# Fitting a minibinder to a bacterial GIY-YIG domain

This site confronts a binder with a surface rich in arginine and lysine, interspersed with acidic, hydroxyl-bearing and hydrophobic groups. The chemical problem is where to pair charges, where to offer hydrogen bonds and where simply to match shape, since burying a polar group means stripping away its water.

The target is a bacterial GIY-YIG domain-containing protein: MTDRWYLYLVRTASGNLYTGITTDVERRFAEHQAGAPKGARSLRGKGPLTLVFQTTAGDRSRALKLEWQLKRWPKARKEALINGEFSLPDGA

The starting design is a helical minibinder of 87 residues: SEEEIFEELDALFEELEEEPVENAEQASDRAFDYVLEMADEDPELKRRLLRYMRRRFKDLVKDAEDPEKKKIYREAVKDVEELLAEQ

Modelled complex:
């Protein structure tokens, strides 16, 4: 069973960005902060972590598509999204 | 449905197998993110998905030629086993 999904971005201490999707941003971010075994391995040891963006992503299928798209974006485009220079399209 | 979840996870592993070493850790993280979200409130499904992931990562360890990829996938197996032990 899937409910409403969210897309989020986490910034590492070095300034790198991690793209993720979840049904509960607060829980998932806490898991990343806690590290192993639920926190993403690419984020471990990269703290302090900052949650810098979140938005509704629709259903599971749309959220998966958005995640794939954003992971391929250059960092500057993700930074522009974080700064509000444009918005992601609502569900579809 | 559980069938759709396994099909999606299988597709993620197929894409993961094709990733170059520099993307392997991030691609592995995507599989974990998926399973942890899909099975968040269903312990029986979570255990089945984790067992499937363990098999797929063990196969990747066996098949990978790049030592750095092997290391990434071994660490993934370790994480899956830790999650299974928490069940």
């Amino acid at each position: 069973m899937t409910d409403r999904w969210y897309l989020y971005l986490v910034r590492t201490a070095s300034g790198n960005l991690y793209t993720g999707i979840t049904t509960d941003v607060e829980r998932r971010f806490a898991e990343h902060q806690a590290g192993a075994p639920k926190g993403a391995r690419s984020l471990r040891g990269k703290g302090p972590l900052t949650l810098v963006f979140q938005t509704t992503a629709g259903d599971r299928s749309r959220a998966l598509k958005l995640e794939w798209q954003l992971k391929r974006w250059p960092k500057a485009r993700k930074e522009a999204l974080i700064n509000g220079e444009f918005s992601l399209p609502d569900g579809a | 449905s559980e069938e759709e979840i396994f099909e999606e996870l299988d597709a993620l592993f197929e894409e993961l197998e094709e990733e170059p070493v520099e993307n392997a850790e991030q691609a592995s993280d995507r599989a974990f993110d998926y399973v942890l979200e899909m099975a968040d409130e269903d312990p029986e499904l979570k255990r089945r998905l984790l067992r499937y992931m363990r098999r797929r990562f063990k196969d990747l360890v066996k098949d990978a030629e790049d030592p750095e990829k092997k290391k990434i996938y071994r660490e993934a197996v370790k994480d899956v086993e830790e999650l299974l032990a928490e069940q």

All structures and outcomes here are computed predictions, not laboratory measurements. Each variant alters the binder and is compared with the incumbent, the best design so far.

## p.Leu12Asp

Should p.Leu12Asp be made, recognition of the target is predicted to deteriorate. Neither side chain at this helix 1 position makes steady target contact. Binder Glu15 gains a salt bridge to target Arg72, but binder Glu4 and Glu8 lose theirs to target Arg60. A charge in place of leucine may unsettle the helix.

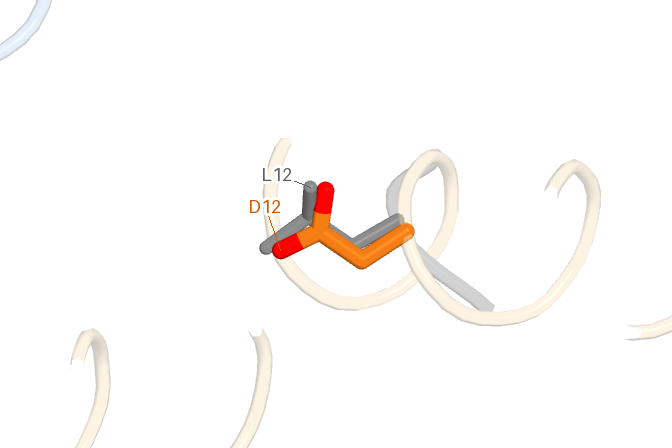
Close-up of p.Leu12Asp, the old binder overlaid on the new pose, with the old side chain gray, the new orange and no target residue (otherwise blue) near enough to draw. Dashes in these pictures mark polar contacts in a single prediction; a bond that most other predictions lack is treated as absent in the text.

## p.Glu4Asp and p.Glu37Trp

Carrying p.Glu4Asp and p.Glu37Trp, the modelled complex appears far less stable than the incumbent's. No reliable pose emerges. Previously, binder Glu4 paired with target Arg60, while Glu37, in helix 2, lay against target Trp5, hydrogen-bonded to Thr22 and Thr23 and paired with Arg27. Tryptophan may be too bulky there, though either replacement could contribute.

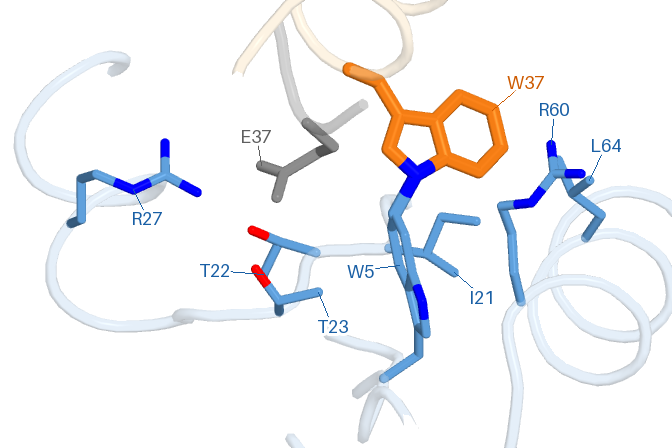
p.Glu37Trp with target Trp5, Thr22, Thr23 and Arg27.

## p.Glu25Asn and p.Arg30Lys

Together, p.Glu25Asn and p.Arg30Lys are about neutral for predicted affinity. In helix 2, Asn25 hydrogen-bonds to target Arg41. Lys30 only grazes target Lys71, giving up arginine's salt bridge to Glu67, packing against Trp68 and hydrogen bond to the Leu64 backbone. New contacts, including binder Phe32 against target Arg41, may compensate.

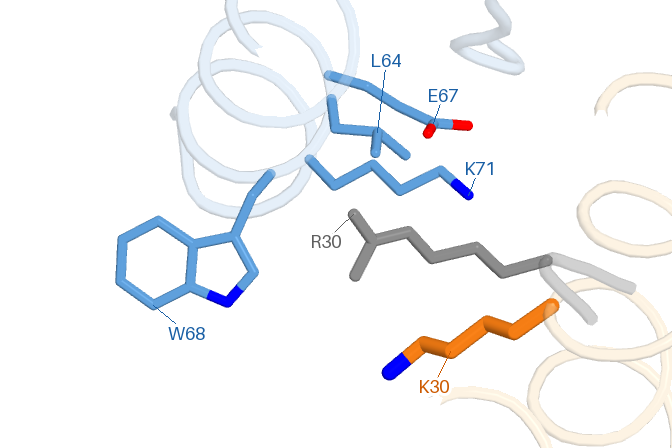
p.Arg30Lys with target Leu64, Glu67, Trp68 and Lys71.

## p.Glu25Asp and p.Asp40Tyr

The variant with p.Glu25Asp and p.Asp40Tyr is predicted to bind about as strongly as the incumbent. Asp25 forms a salt bridge with target Arg41, where glutamate rested against Arg41 and Ser42. In a binder loop, Tyr40 lies against target Arg27, which aspartate only brushed. These plausible contacts bring no net gain.

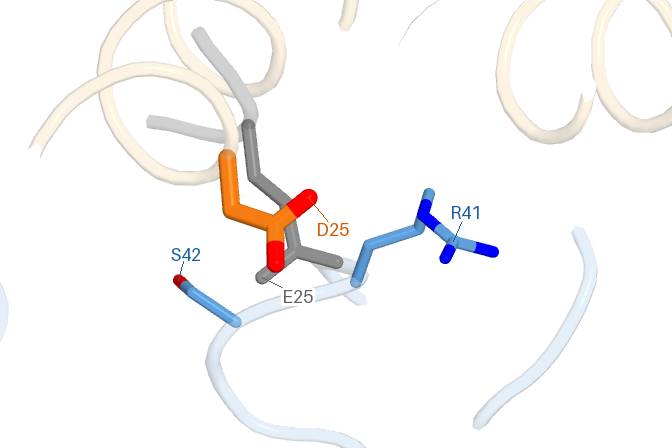
p.Glu25Asp with target Arg41 and Ser42.

## p.Glu75Met

The binder with p.Glu75Met roughly matches the incumbent in predicted binding. Methionine, in helix 4, still lies against target Arg41, without the earlier salt bridge and backbone hydrogen bond. Arginine's hydrocarbon stem may make nonpolar contact an adequate substitute.

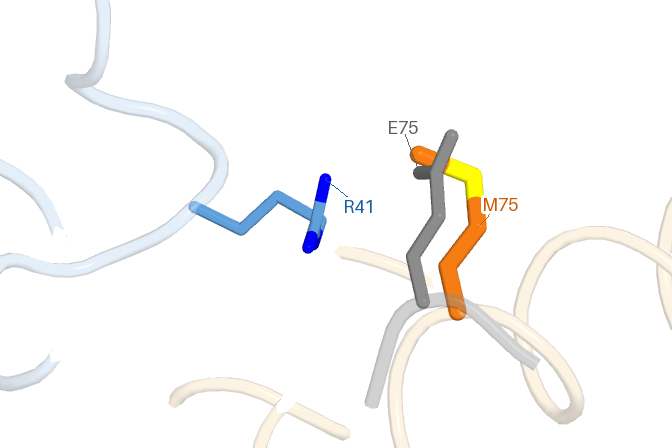
p.Glu75Met with target Arg41.

## p.Glu4Lys and p.Leu12Met

Introducing p.Glu4Lys and p.Leu12Met leaves predicted affinity about unchanged. Lys4 forfeits the salt bridge to target Arg60, which gains a hydrogen bond from binder Tyr34. Met12 just reaches target Leu64. The position 4 bridge seems dispensable here, and methionine preserves the hydrophobic character that aspartate removed.

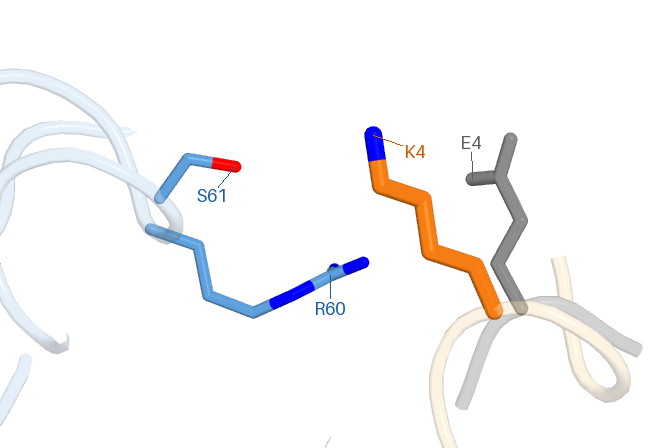
p.Glu4Lys with target Arg60 and Ser61.

## p.Asp40Val

Should p.Asp40Val be made, recognition of the target is predicted to improve. Both loop side chains make only glancing contact with target Arg27, so the contacts do not explain the gain. Branched valine might favor a useful loop shape. This variant becomes the incumbent.

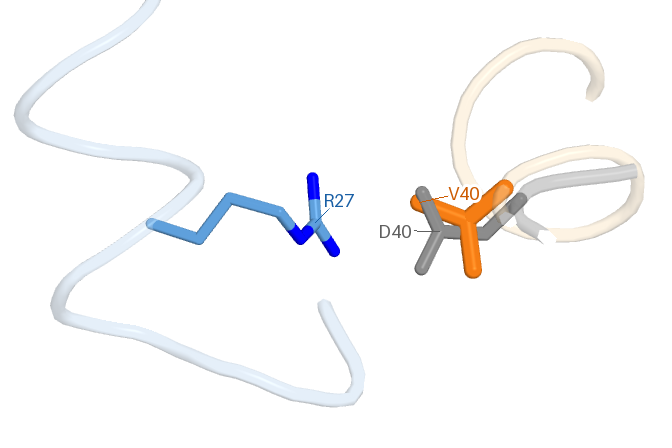
p.Asp40Val with target Arg27.

## p.Glu37Lys

Carrying p.Glu37Lys, the modelled complex appears far less stable than the incumbent's. No dependable pose remains. Glutamate hydrogen-bonded to target Thr22 and Thr23 and paired with Arg27; a long, positive side chain plausibly both crowds this spot and repels target Arg27 and Arg28.

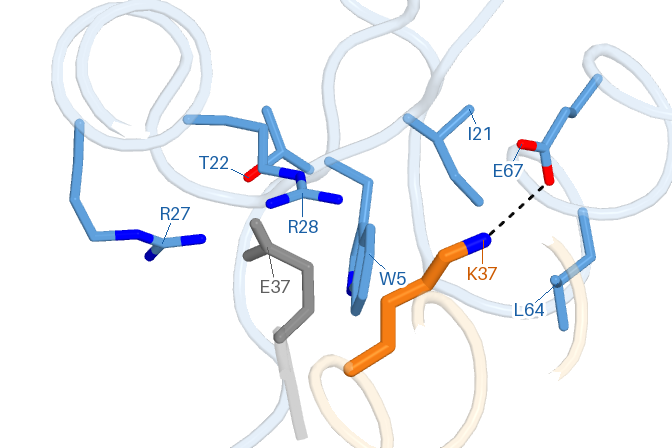
p.Glu37Lys with target Trp5, Thr22, Arg27 and Arg28.

## p.Glu4Asp and p.Glu75Arg

The combination of p.Glu4Asp and p.Glu75Arg reduces predicted affinity. Asp4 scarcely reaches target Arg60, Arg75 scarcely reaches target Arg41, and both salt bridges disappear. Since each bridge was lost earlier without net cost, repulsion between the arginines is a reasonable, unproven suspect.

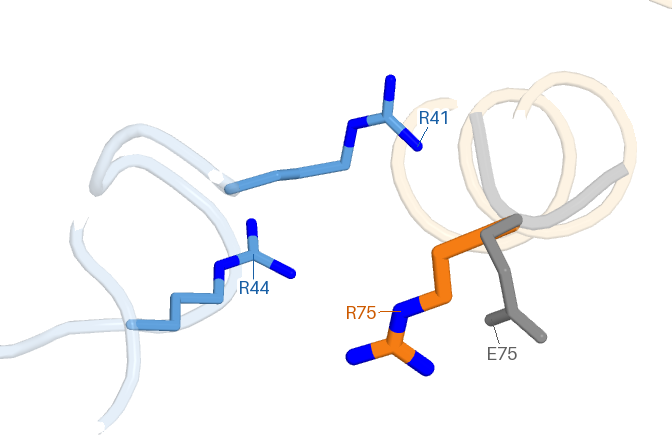
p.Glu75Arg with target Arg41 and Arg44.

## p.Ile5Leu, p.Arg30His, p.Glu65Lys and p.Glu82Lys

The variant with p.Ile5Leu, p.Arg30His, p.Glu65Lys and p.Glu82Lys is predicted to bind less strongly than the incumbent. His30 touches target Glu67 and Lys71 but lacks arginine's salt bridge and hydrogen bond. Leu5 settles against target Arg60 as binder Glu8 and Tyr34 stop packing there. Lys82 loosens contact with target Pro37, and position 65 stays off the interface. No single cause can be separated.

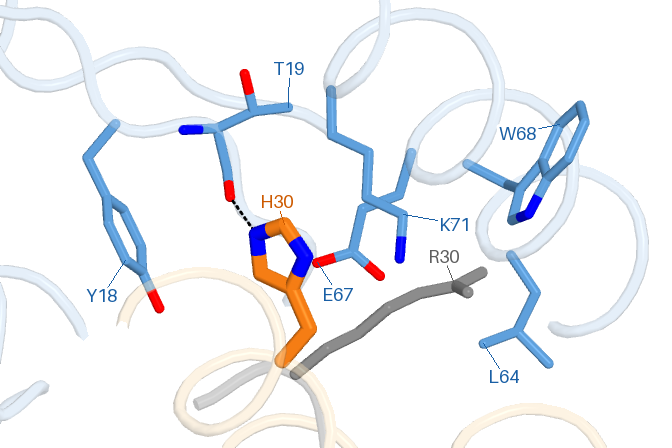
p.Arg30His with target Leu64, Glu67, Trp68 and Lys71.

## p.Glu25Trp and p.Leu83Ile

The binder with p.Glu25Trp and p.Leu83Ile is predicted to underperform the incumbent. Trp25 keeps contact with target Arg41 but not Ser42. Ile83, in helix 4, adds target Lys38 to the existing Pro37 contact. These modest shifts leave the decline unexplained.

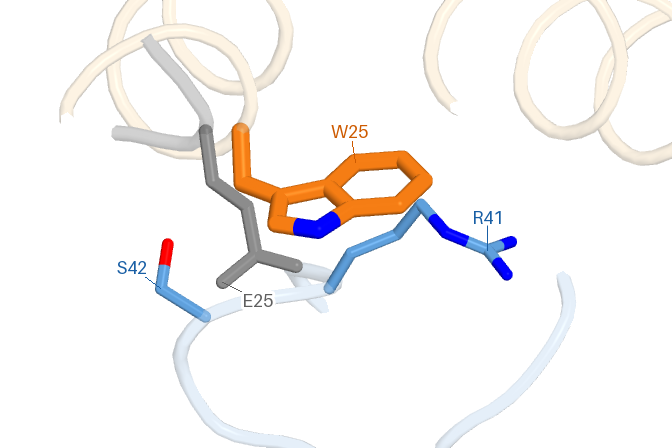
p.Glu25Trp with target Arg41 and Ser42.

## p.Glu25Ile, p.Glu68Lys, p.Ala76Ser and p.Glu82Leu

Introducing p.Glu25Ile, p.Glu68Lys, p.Ala76Ser and p.Glu82Leu increases predicted affinity. Ile25 rests against target Arg41, which gains hydrogen bonds with binder Ser76 and the Ile72 backbone while losing its bridge to binder Asp79. Lys68 makes no steady contact, and Leu82 touches target Pro37 more lightly than glutamate did. A better cradle for Arg41 may be responsible, but the credit is shared. All four carry forward.

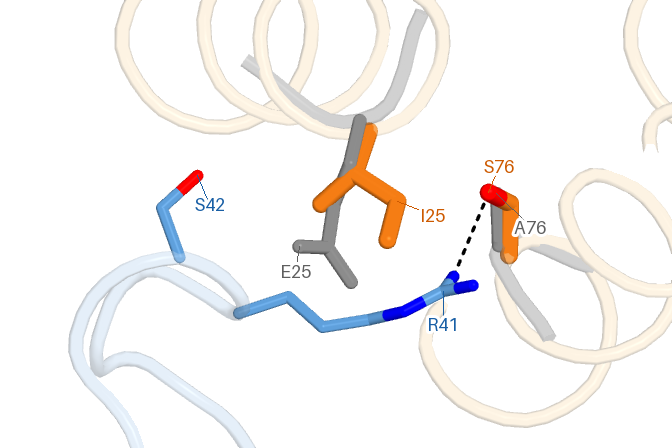
p.Glu25Ile and p.Ala76Ser with target Arg41 and Ser42.

## p.Glu18Ala and p.Glu37Gly

Should p.Glu18Ala and p.Glu37Gly be made, recognition of the target is predicted to improve. Position 18, in helix 1, remains off the interface. Gly37 trades glutamate's side-chain contacts for backbone hydrogen bonds to target Thr22, Thr23 and Arg27. The binder's Leu36 backbone also bonds to target Arg27, and its Tyr34 to target Arg60. Removing the side chain apparently lets the helix end approach closely. Both replacements join the incumbent.

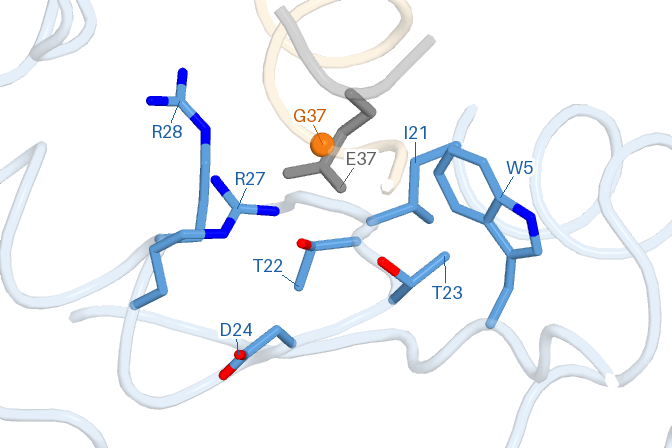
p.Glu37Gly with target Trp5, Thr22, Thr23 and Arg27.

## p.Glu75Val

Carrying p.Glu75Val, the modelled complex appears about as stable as the incumbent's. Valine, like methionine, keeps contact with target Arg41 without a salt bridge, again suggesting that this charge is optional. Binder Asp33 meanwhile switches its hydrogen bonding from target Tyr18 to Tyr8 and the Ile21 backbone.

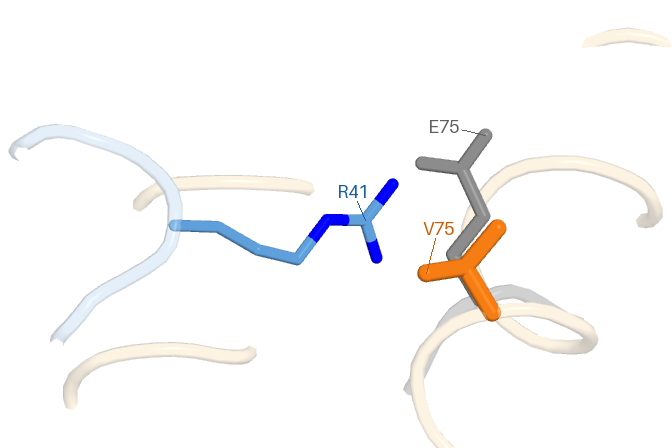
p.Glu75Val with target Arg41.

## p.Tyr34Ala and p.Gly37Glu

Together, p.Tyr34Ala and p.Gly37Glu sharply reduce predicted affinity. Tyr34, in helix 2, hydrogen-bonded to target Arg60 and lay across Arg60 and Leu64; alanine merely brushes Leu64. Glu37 regains its old contacts in place of glycine's backbone bonds and sits near the like-charged target Glu31. Both changes plausibly loosen helix 2.

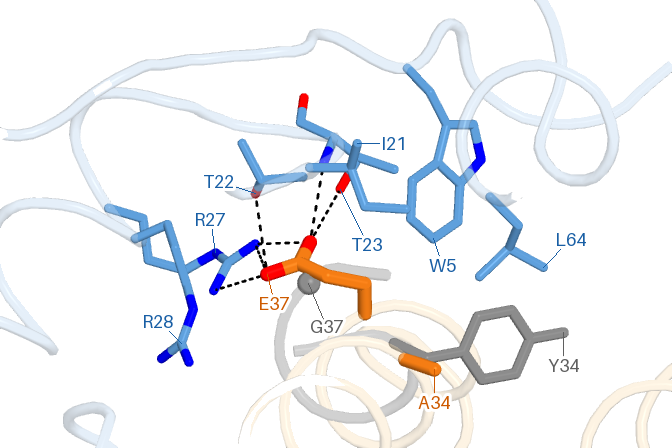
p.Gly37Glu and p.Tyr34Ala with target Thr22, Thr23, Arg27 and Leu64.

## p.Arg30Tyr, p.Tyr34Phe, p.Leu36Tyr and p.Asp79Glu

The variant with p.Arg30Tyr, p.Tyr34Phe, p.Leu36Tyr and p.Asp79Glu is expected to bind far less strongly than the incumbent. Tyr30 keeps arginine's contacts except the bridge to target Glu67, and Phe34 keeps its packing but cannot hydrogen-bond to target Arg60. Tyr36 still touches target Arg28 and Lys38, and Glu79 still pairs with target Arg44. Binder Glu4 and Ala39 lose their links to target Arg60 and Thr23, respectively. These polar losses may add up, though none is isolated.

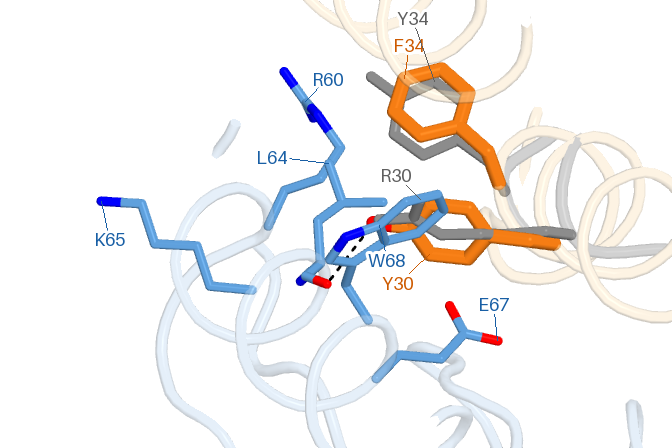
p.Arg30Tyr and p.Tyr34Phe with target Arg60, Leu64, Glu67 and Trp68.

## p.Tyr34Glu and p.Ile72Trp

The binder with p.Tyr34Glu and p.Ile72Trp is predicted to fall far short of the incumbent. It finds no trustworthy pose. Glutamate could in principle pair with target Arg60, but offers no ring to cover Leu64. Tryptophan in helix 4 might disrupt the backbone bond that Ile72 made to target Arg41. Either could be responsible.

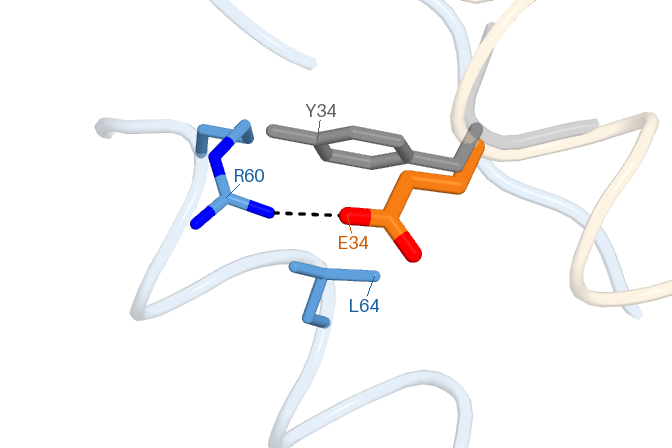
p.Tyr34Glu with target Arg60 and Leu64.

## p.Glu14Arg and p.Gly37Glu

Introducing p.Glu14Arg and p.Gly37Glu decreases predicted affinity. Position 14, in helix 1, has no steady target contact either way. Glu37 recovers its bridge to target Arg27, yet glycine's backbone bonds disappear, as does the bond from binder Leu36 to that arginine. This supports glycine's value, and the larger decline when p.Tyr34Ala accompanied the same reversal suggests that the tyrosine matters too.

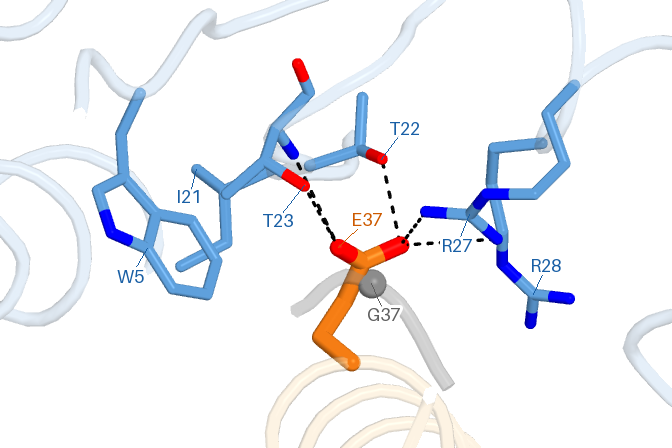
p.Gly37Glu with target Trp5, Thr22, Thr23 and Arg27.

## The resulting design

The best design combines p.Glu18Ala, p.Glu25Ile, p.Glu37Gly, p.Asp40Val, p.Glu68Lys, p.Ala76Ser and p.Glu82Leu. It is predicted to bind far better than the start, through a confidently modelled interface.

Its sequence is: SEEEIFEELDALFEELEAEPVENAIQASDRAFDYVLGMAVEDPELKRRLLRYMRRRFKDLVKDAEDPKKKKIYRESVKDVELLLAEQ

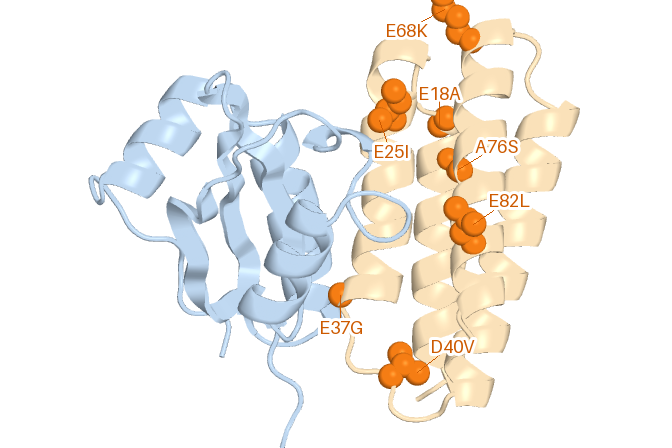
The final complex, with the target pale blue, the binder pale orange and side chains that differ from the start as orange spheres.

## What this target wants from a binder

The predictions favor an interface centered on helix 2. Glycine at binder position 37 lets the backbone meet target Thr22, Thr23 and Arg27; glutamate appears inferior, and variants with lysine or tryptophan lose their pose. Position 34 appears to want tyrosine, with a ring for target Leu64 and a hydroxyl for Arg60, although it was never changed alone. Arg30 suits target Glu67 and Trp68, but a lysine variant holds level. Binder Asp29 and Asp33, both untested, hydrogen-bond to target Ser42 and Tyr18, respectively.

Around target Arg41, the predictions favor binder Ile25 and Ser76, which arrived as part of a group. Position 75 accepts glutamate, methionine or valine. Arginine there, and tryptophan at 25 or 72, occur only in poorer variants and are best avoided. Position 12 is better kept hydrophobic, and position 40 favors valine over aspartate.

Despite this site's many positive charges, several salt bridges appear expendable. The predictions favor close backbone fit and well-placed hydrogen bonds over simply adding acids.